Researcher: A tyrosine sits on a helix of this site, on a surface rich in lysine and arginine. The target is LexA, the SOS-response transcriptional repressor of Plesiocystis pacifica, and the design is a 77-residue minibinder.

Target sequence: MNAMDQLKQCRPLTARQARVLELIQVMTTERGYPPTRRELRDRLGLKSTTSVQEYLKALQAKGRIQLDAKVGRGIRIMGLLYLEK

Starting binder: MIRRIIRILESGRYSEATFREAMSIALQYGDGELYDVASEALIIYLEIRAGPDEEDRRELRELSRRAVRLLRRILAQ

Co-folded model of the target and the binder:
Amino acid sequence: MNAMDQLKQCRPLTARQARVLELIQVMTTERGYPPTRRELRDRLGLKSTTSVQEYLKALQAKGRIQLDAKVGRGIRIMGLLYLEK
Amino acid sequence: MIRRIIRILESGRYSEATFREAMSIALQYGDGELYDVASEALIIYLEIRAGPDEEDRRELRELSRRAVRLLRRILAQ
């Protein structure tokens, strides 16, 4: 078991990380497609899309999302296979 | 590398790289607490850069102190 797997098993999301993931889930469900970083920034009240990117990286490191840099709406929530598009 | 990051955090002259290196150390040692602290510190740092805020600066100082304690704990192992 590598260090990344241990990180995923040993610690749940922080409250802020969980809020970001929940918002991604809600926005995706409402629209049928994931939000952009700018849409998340605005809904979270953050000043920078770079800050949003760091939240997304933290969620990916914990295995909760996958990021596709080639697509503007490239956030995929892990475990929603029947919603994959 | 750990001692260097501690010195930078204690000086208060941190950069984006400082927090990214702390996150890398956390992954290397499997330390989820350090990862979360350093990740949040990086986020606050980036928000300060986009728009200075005294509450964010205070929070960053607190997160930096926590990161130092966690890094020293790793060194003590």

How do they meet?

Modeller: Mostly through the binder's third helix. Its I43 lies against that tyrosine, target Y55, and the neighbouring E54. Binder L46 touches target T50, binder E47 meets the target loop around K47, and binder D36 and E40 pair with basic target residues. All structures and binding effects here are computed predictions, not laboratory measurements.

Researcher: Is the I43N variant a stronger binder?

Modeller: No, it's predicted to be far weaker. Isoleucine rests against target E54 and Y55, whereas with asparagine the binder has no reliable placement. A small polar amide probably cannot replace that hydrophobic packing. The starting design remains the baseline, the best so far, on which each substitution is made.

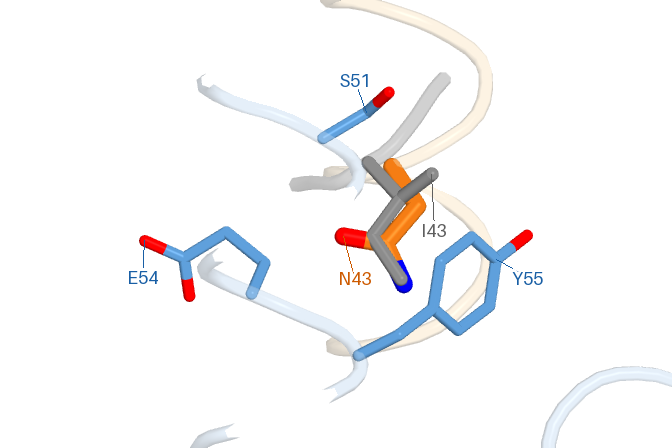
Binder substitution I43N, with the old side chain gray, the new one orange, and target S51, E54 and Y55 blue. Dashes in these pictures mark polar contacts in a single prediction; the description keeps to bonds found in a majority of the models.

Researcher: Is the binder's L46F variant worse at binding than the baseline?

Modeller: No, it's predicted to be better. On helix 3, leucine touches only target T50, while phenylalanine also reaches target E54, suggesting that the broad ring covers more of that helix. Binder D53 also gains a salt bridge to target K47. L46F joins the baseline.

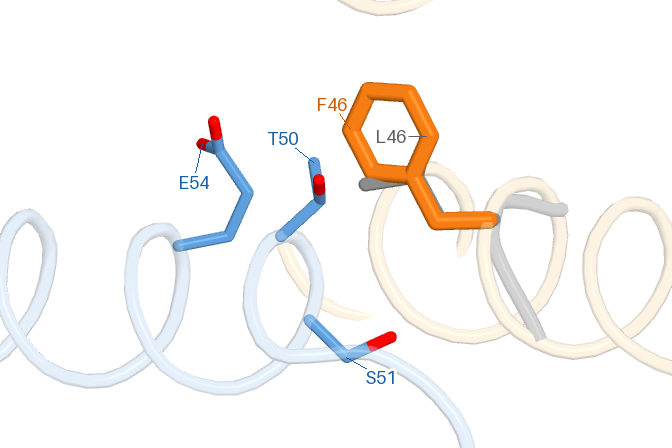
Binder L46F beside target T50, S51 and E54.

Researcher: What's the verdict on G32H?

Modeller: Neutral, with predicted binding unchanged. In the baseline, this helix 3 glycine only grazes target L7 and R11. Histidine lies against both and hydrogen-bonds to R11, but the added contacts bring no evident benefit, so glycine stays.

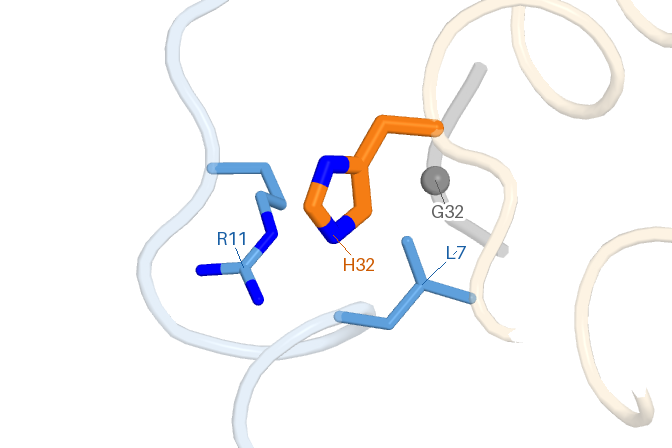
G32H with target L7 and R11.

Researcher: Can you tell me whether I43M improves or worsens binding?

Modeller: It worsens predicted binding greatly. Methionine keeps the backbone hydrogen bond to target S51 and the contact with Y55, but trades packing against target E54 for S51. Elsewhere, binder E40 loses its hydrogen bond to target Y55, and binder D53 its bridge to target K47. Being hydrophobic seems insufficient here, perhaps because a long, flexible chain fits poorly.

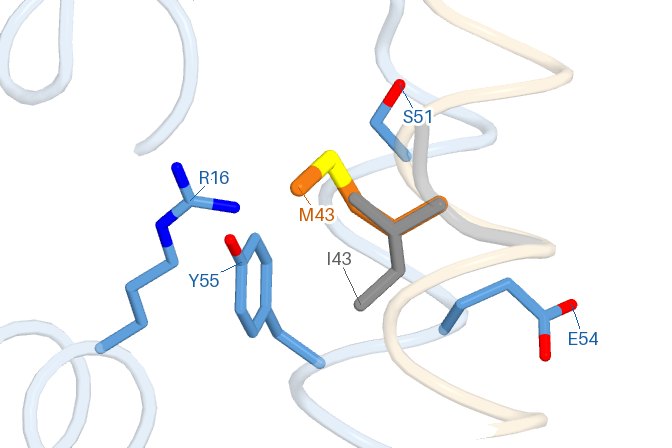
I43M among target R16, S51, E54 and Y55.

Researcher: What's E40G likely to do to binding?

Modeller: Likely nothing, according to the prediction. This helix 3 glutamate lies against target R16, forms a salt bridge with it and hydrogen-bonds to target Y55. Glycine gives up all of that, and binder L27 loses contact with target L7. The glutamate's interactions apparently yield little net gain.

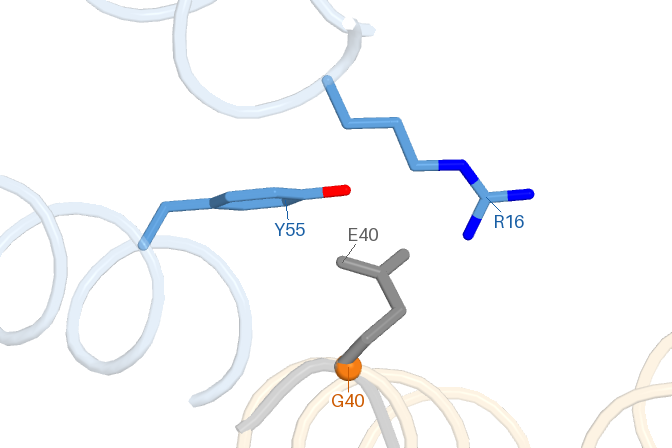
E40G beside target R16 and Y55.

Researcher: Is the Q28E variant a stronger binder?

Modeller: No, it's expected to bind about as well. Neither residue at this helix 2 position makes lasting contact with the target. The backbone of binder G32 gains a hydrogen bond to target R11, while binder L27 loses its packing against target L7.

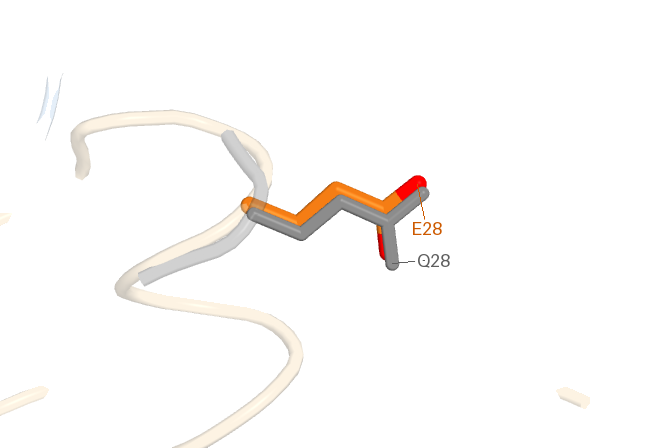
Q28E, with no target residue near enough to draw.

Researcher: Is the E40Q variant worse at binding than the baseline?

Modeller: No, it's modelled as better. Glutamine gives up the salt bridge to target R16, but still rests against it and hydrogen-bonds to target Y55. Binder G32 also gains a backbone hydrogen bond to target R11. Since glycine is neutral here, the amide may keep the useful contacts without the cost of stripping water from a charge. E40Q is carried forward.

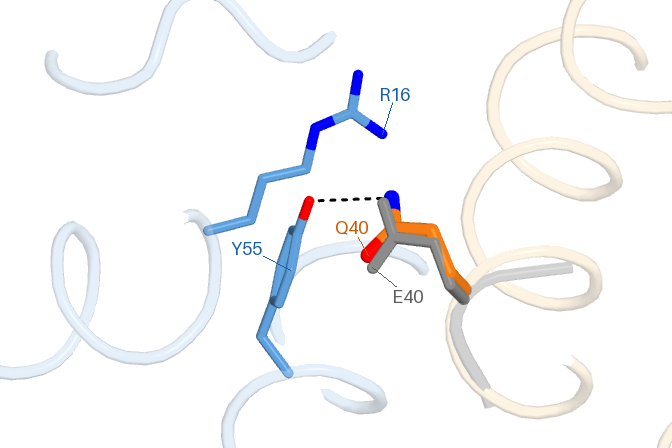
E40Q with target R16 and Y55.

Researcher: What's the verdict on F46T?

Modeller: Unfavourable, with much weaker predicted binding. Phenylalanine spans target T50 and E54, and the threonine variant finds no convincing bound arrangement. Threonine is probably too small and polar to cover that surface, and it is less suited to a helix. Phenylalanine stays.

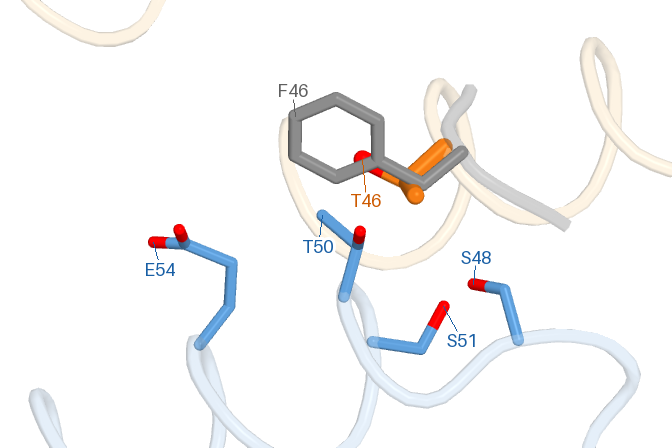
F46T near target S48, T50, S51 and E54.

Researcher: Does R57E improve or worsen binding?

Modeller: Neither; the prediction looks neutral. An acid might seem attractive against so basic a site, but neither arginine nor glutamate engages the target steadily from this spot on helix 4.

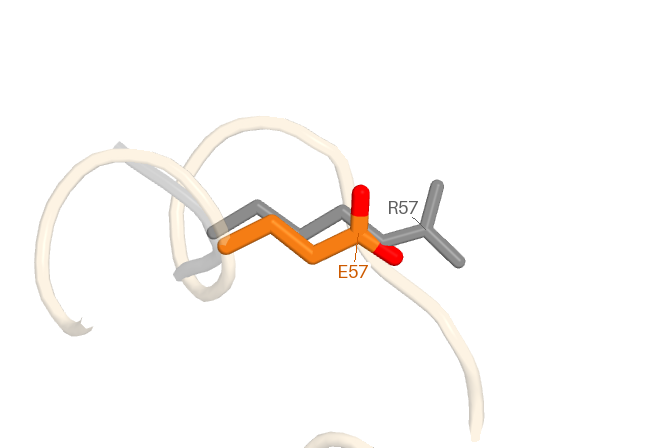
R57E, with no target residue within drawing range.

Researcher: What's E47D likely to do to binding?

Modeller: Diminish it sharply, the prediction says. From helix 3, glutamate nestles against target L46, K47 and S51, hydrogen-bonding to S51 and to the backbone of target K47 and S48. With aspartate, no dependable complex emerges. The charge is the same, so the likely problem is a side chain one carbon too short.

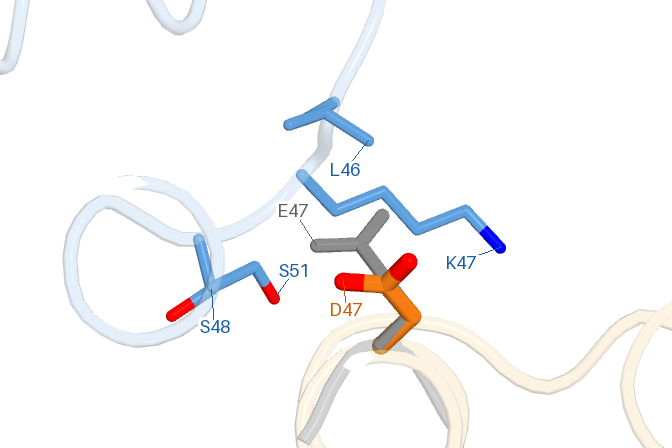
E47D laid onto the baseline's pose, beside target L46, K47, S48 and S51.

Researcher: Is the E47M variant a stronger binder?

Modeller: No, it's predicted to be far weaker, and its placement is uncertain. Methionine has the length, but lacks the oxygens with which glutamate accepts hydrogen bonds from the target loop and S51. Taken with aspartate, this suggests that both reach and chemistry matter.

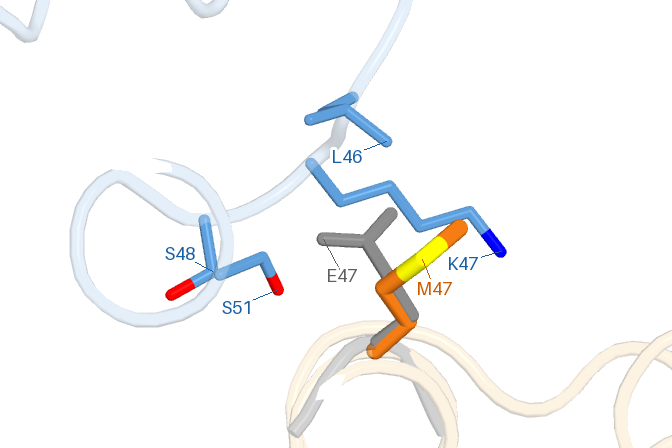
E47M overlaid on the baseline's pose, with target L46, K47, S48 and S51.

Researcher: Is the I43V variant worse at binding than the baseline?

Modeller: No, they're predicted to be comparable. Valine keeps the backbone hydrogen bond to target S51 and the packing against Y55, though it loses target E54. That loss alone is therefore unlikely to explain methionine's result. Valine and isoleucine both branch close to the backbone, and that compact shape may be what fits. The baseline keeps isoleucine.

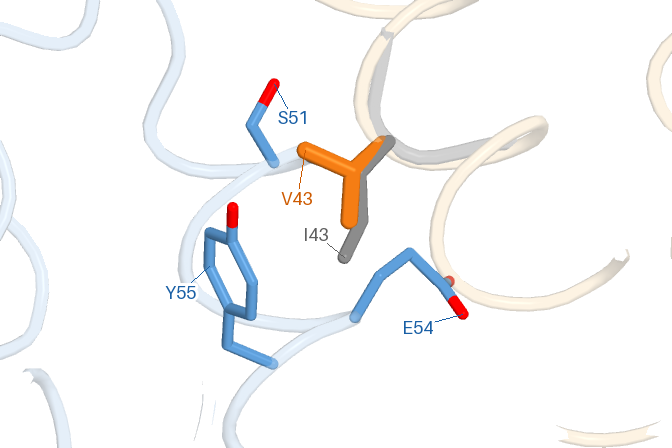
I43V beside target S51, E54 and Y55.

Researcher: What's the verdict on E33Q?

Modeller: Neutral. Computed binding is unchanged. Both residues merely brush target R11 from helix 3, so removing the charge disturbs no close pairing.

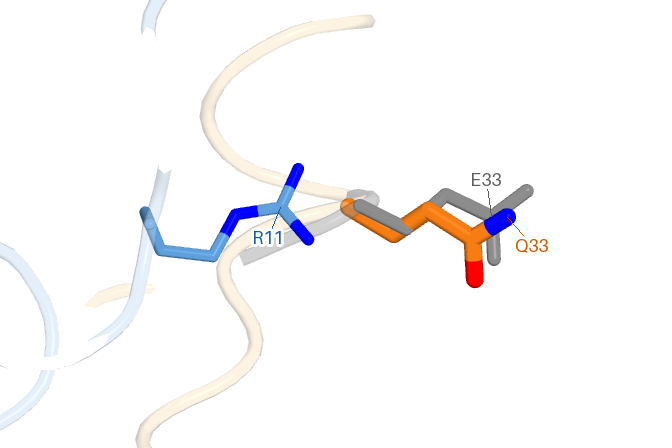
E33Q near target R11.

Researcher: Can you tell me whether I43K improves or worsens binding?

Modeller: It worsens it severely in the prediction. Isoleucine sits against target E54 and Y55 with its backbone bonded to target S51, but the lysine variant has no well-defined docking. Lysine is long and unbranched like methionine, and would probably bury a charge as well, even with target E54 nearby.

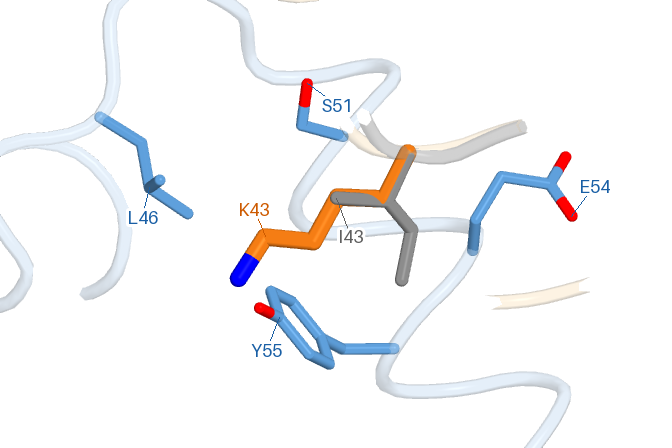
I43K laid onto the baseline's pose, among target L46, S51, E54 and Y55.

Researcher: What's Y35W likely to do to binding?

Modeller: It's expected to enhance it. In the current baseline, this helix 3 tyrosine only skims target A58 and A61, whereas tryptophan settles onto both. Their small side chains plausibly leave room for its larger ring system. Binder Q40 also gains packing against target Y55, and binder I43 against target S51. Y35W enters the baseline.

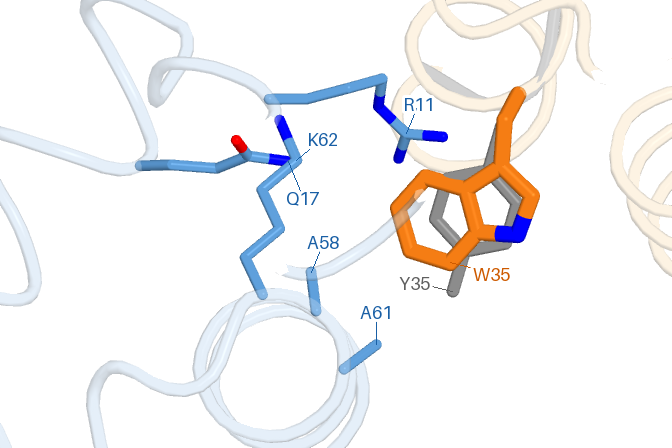
Y35W with target R11, Q17, A58, A61 and K62.

Researcher: Is the S15T variant a stronger binder?

Modeller: No, it's predicted to bind about as well. The substitution adds a methyl group in a binder loop, where neither residue holds a contact with the target.

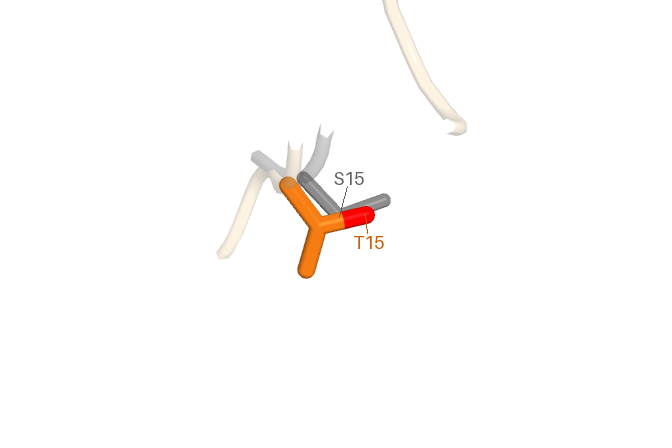
S15T, with no target residue close enough to show.

Researcher: Is the I25V variant worse at binding than the baseline?

Modeller: No, their modelled binding is comparable. This helix 2 position has no persistent target contact before or after, and the binder seems to tolerate the smaller side chain.

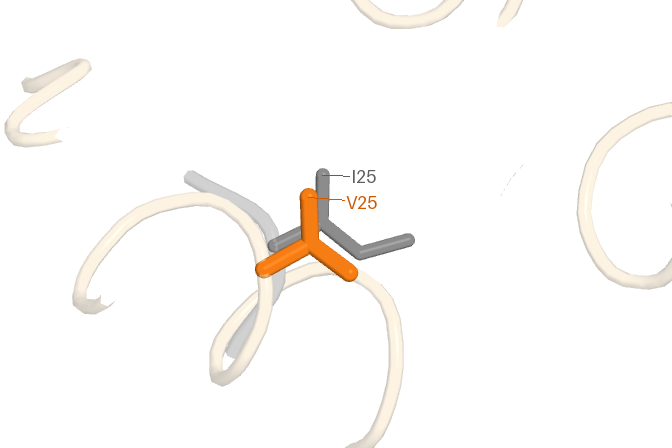
I25V, with no target residue near enough to appear.

Researcher: What's the verdict on D56L?

Modeller: Neutral, with no predicted change in binding. Aspartate on helix 4 forms a salt bridge with target K47, which leucine hardly reaches. The packing of binder Q40 against target Y55 and binder I43 against target S51 also goes. The bridge may be dispensable because binder D53 pairs with the same lysine.

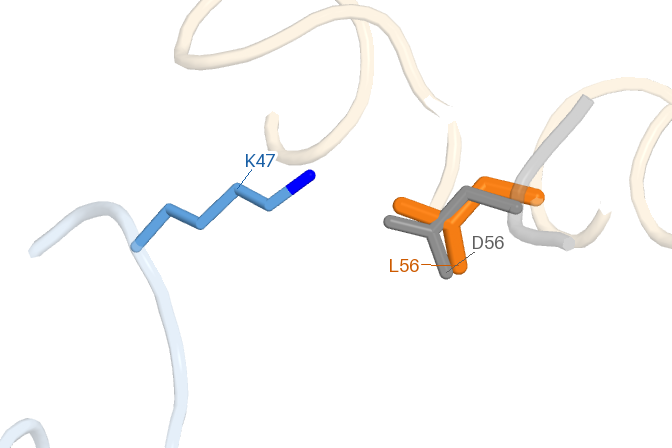
D56L beside target K47.

Researcher: Does S24D improve or worsen binding?

Modeller: Neither; it's computed to be neutral. Serine and aspartate alike lack a stable target contact from this helix 2 position. Binder Q40 loses its packing against target Y55 at no apparent cost, and the baseline stands.

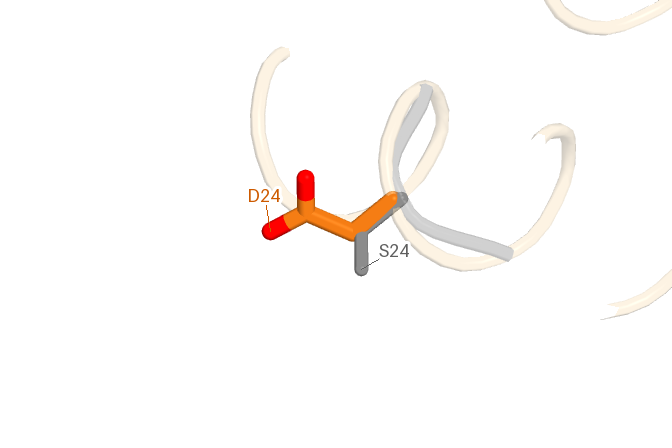
S24D, with no target residue close enough to draw.

Researcher: Which design is best overall?

Modeller: The one carrying L46F, E40Q and Y35W. It is predicted to bind far better than the start, with a confidently modelled interface.

Final binder: MIRRIIRILESGRYSEATFREAMSIALQYGDGELWDVASQALIIYFEIRAGPDEEDRRELRELSRRAVRLLRRILAQ

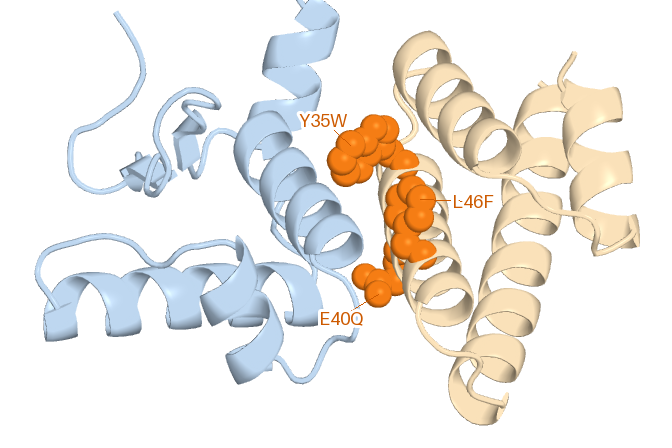
The final complex, with the target pale blue, the binder pale orange and the side chains that differ from the start as orange spheres.

Researcher: What does this target want from a binder?

Modeller: The predictions favour a helix with large aromatics at binder positions 35 and 46: tryptophan over target A58 and A61, and phenylalanine across target T50 and E54. Between them, they favour a compact, branched hydrophobe at 43, isoleucine or valine, against target Y55, and glutamine at 40 to hydrogen-bond to that tyrosine. At binder position 47, they favour glutamate reaching the backbone of the target loop.

Salt bridges surround this core: binder D36 with target R11 and K62, binder E59 with target R16, binder D53 and D56 with target K47, and binder R20 with target E54. Of these binder residues only D56 is substituted, and it appears replaceable.

Substitutions at the fringe or away from the interface change little. The predictions argue against polar or long, unbranched side chains at 43, a small polar one at 46, and shortening the glutamate or making it hydrophobic at 47.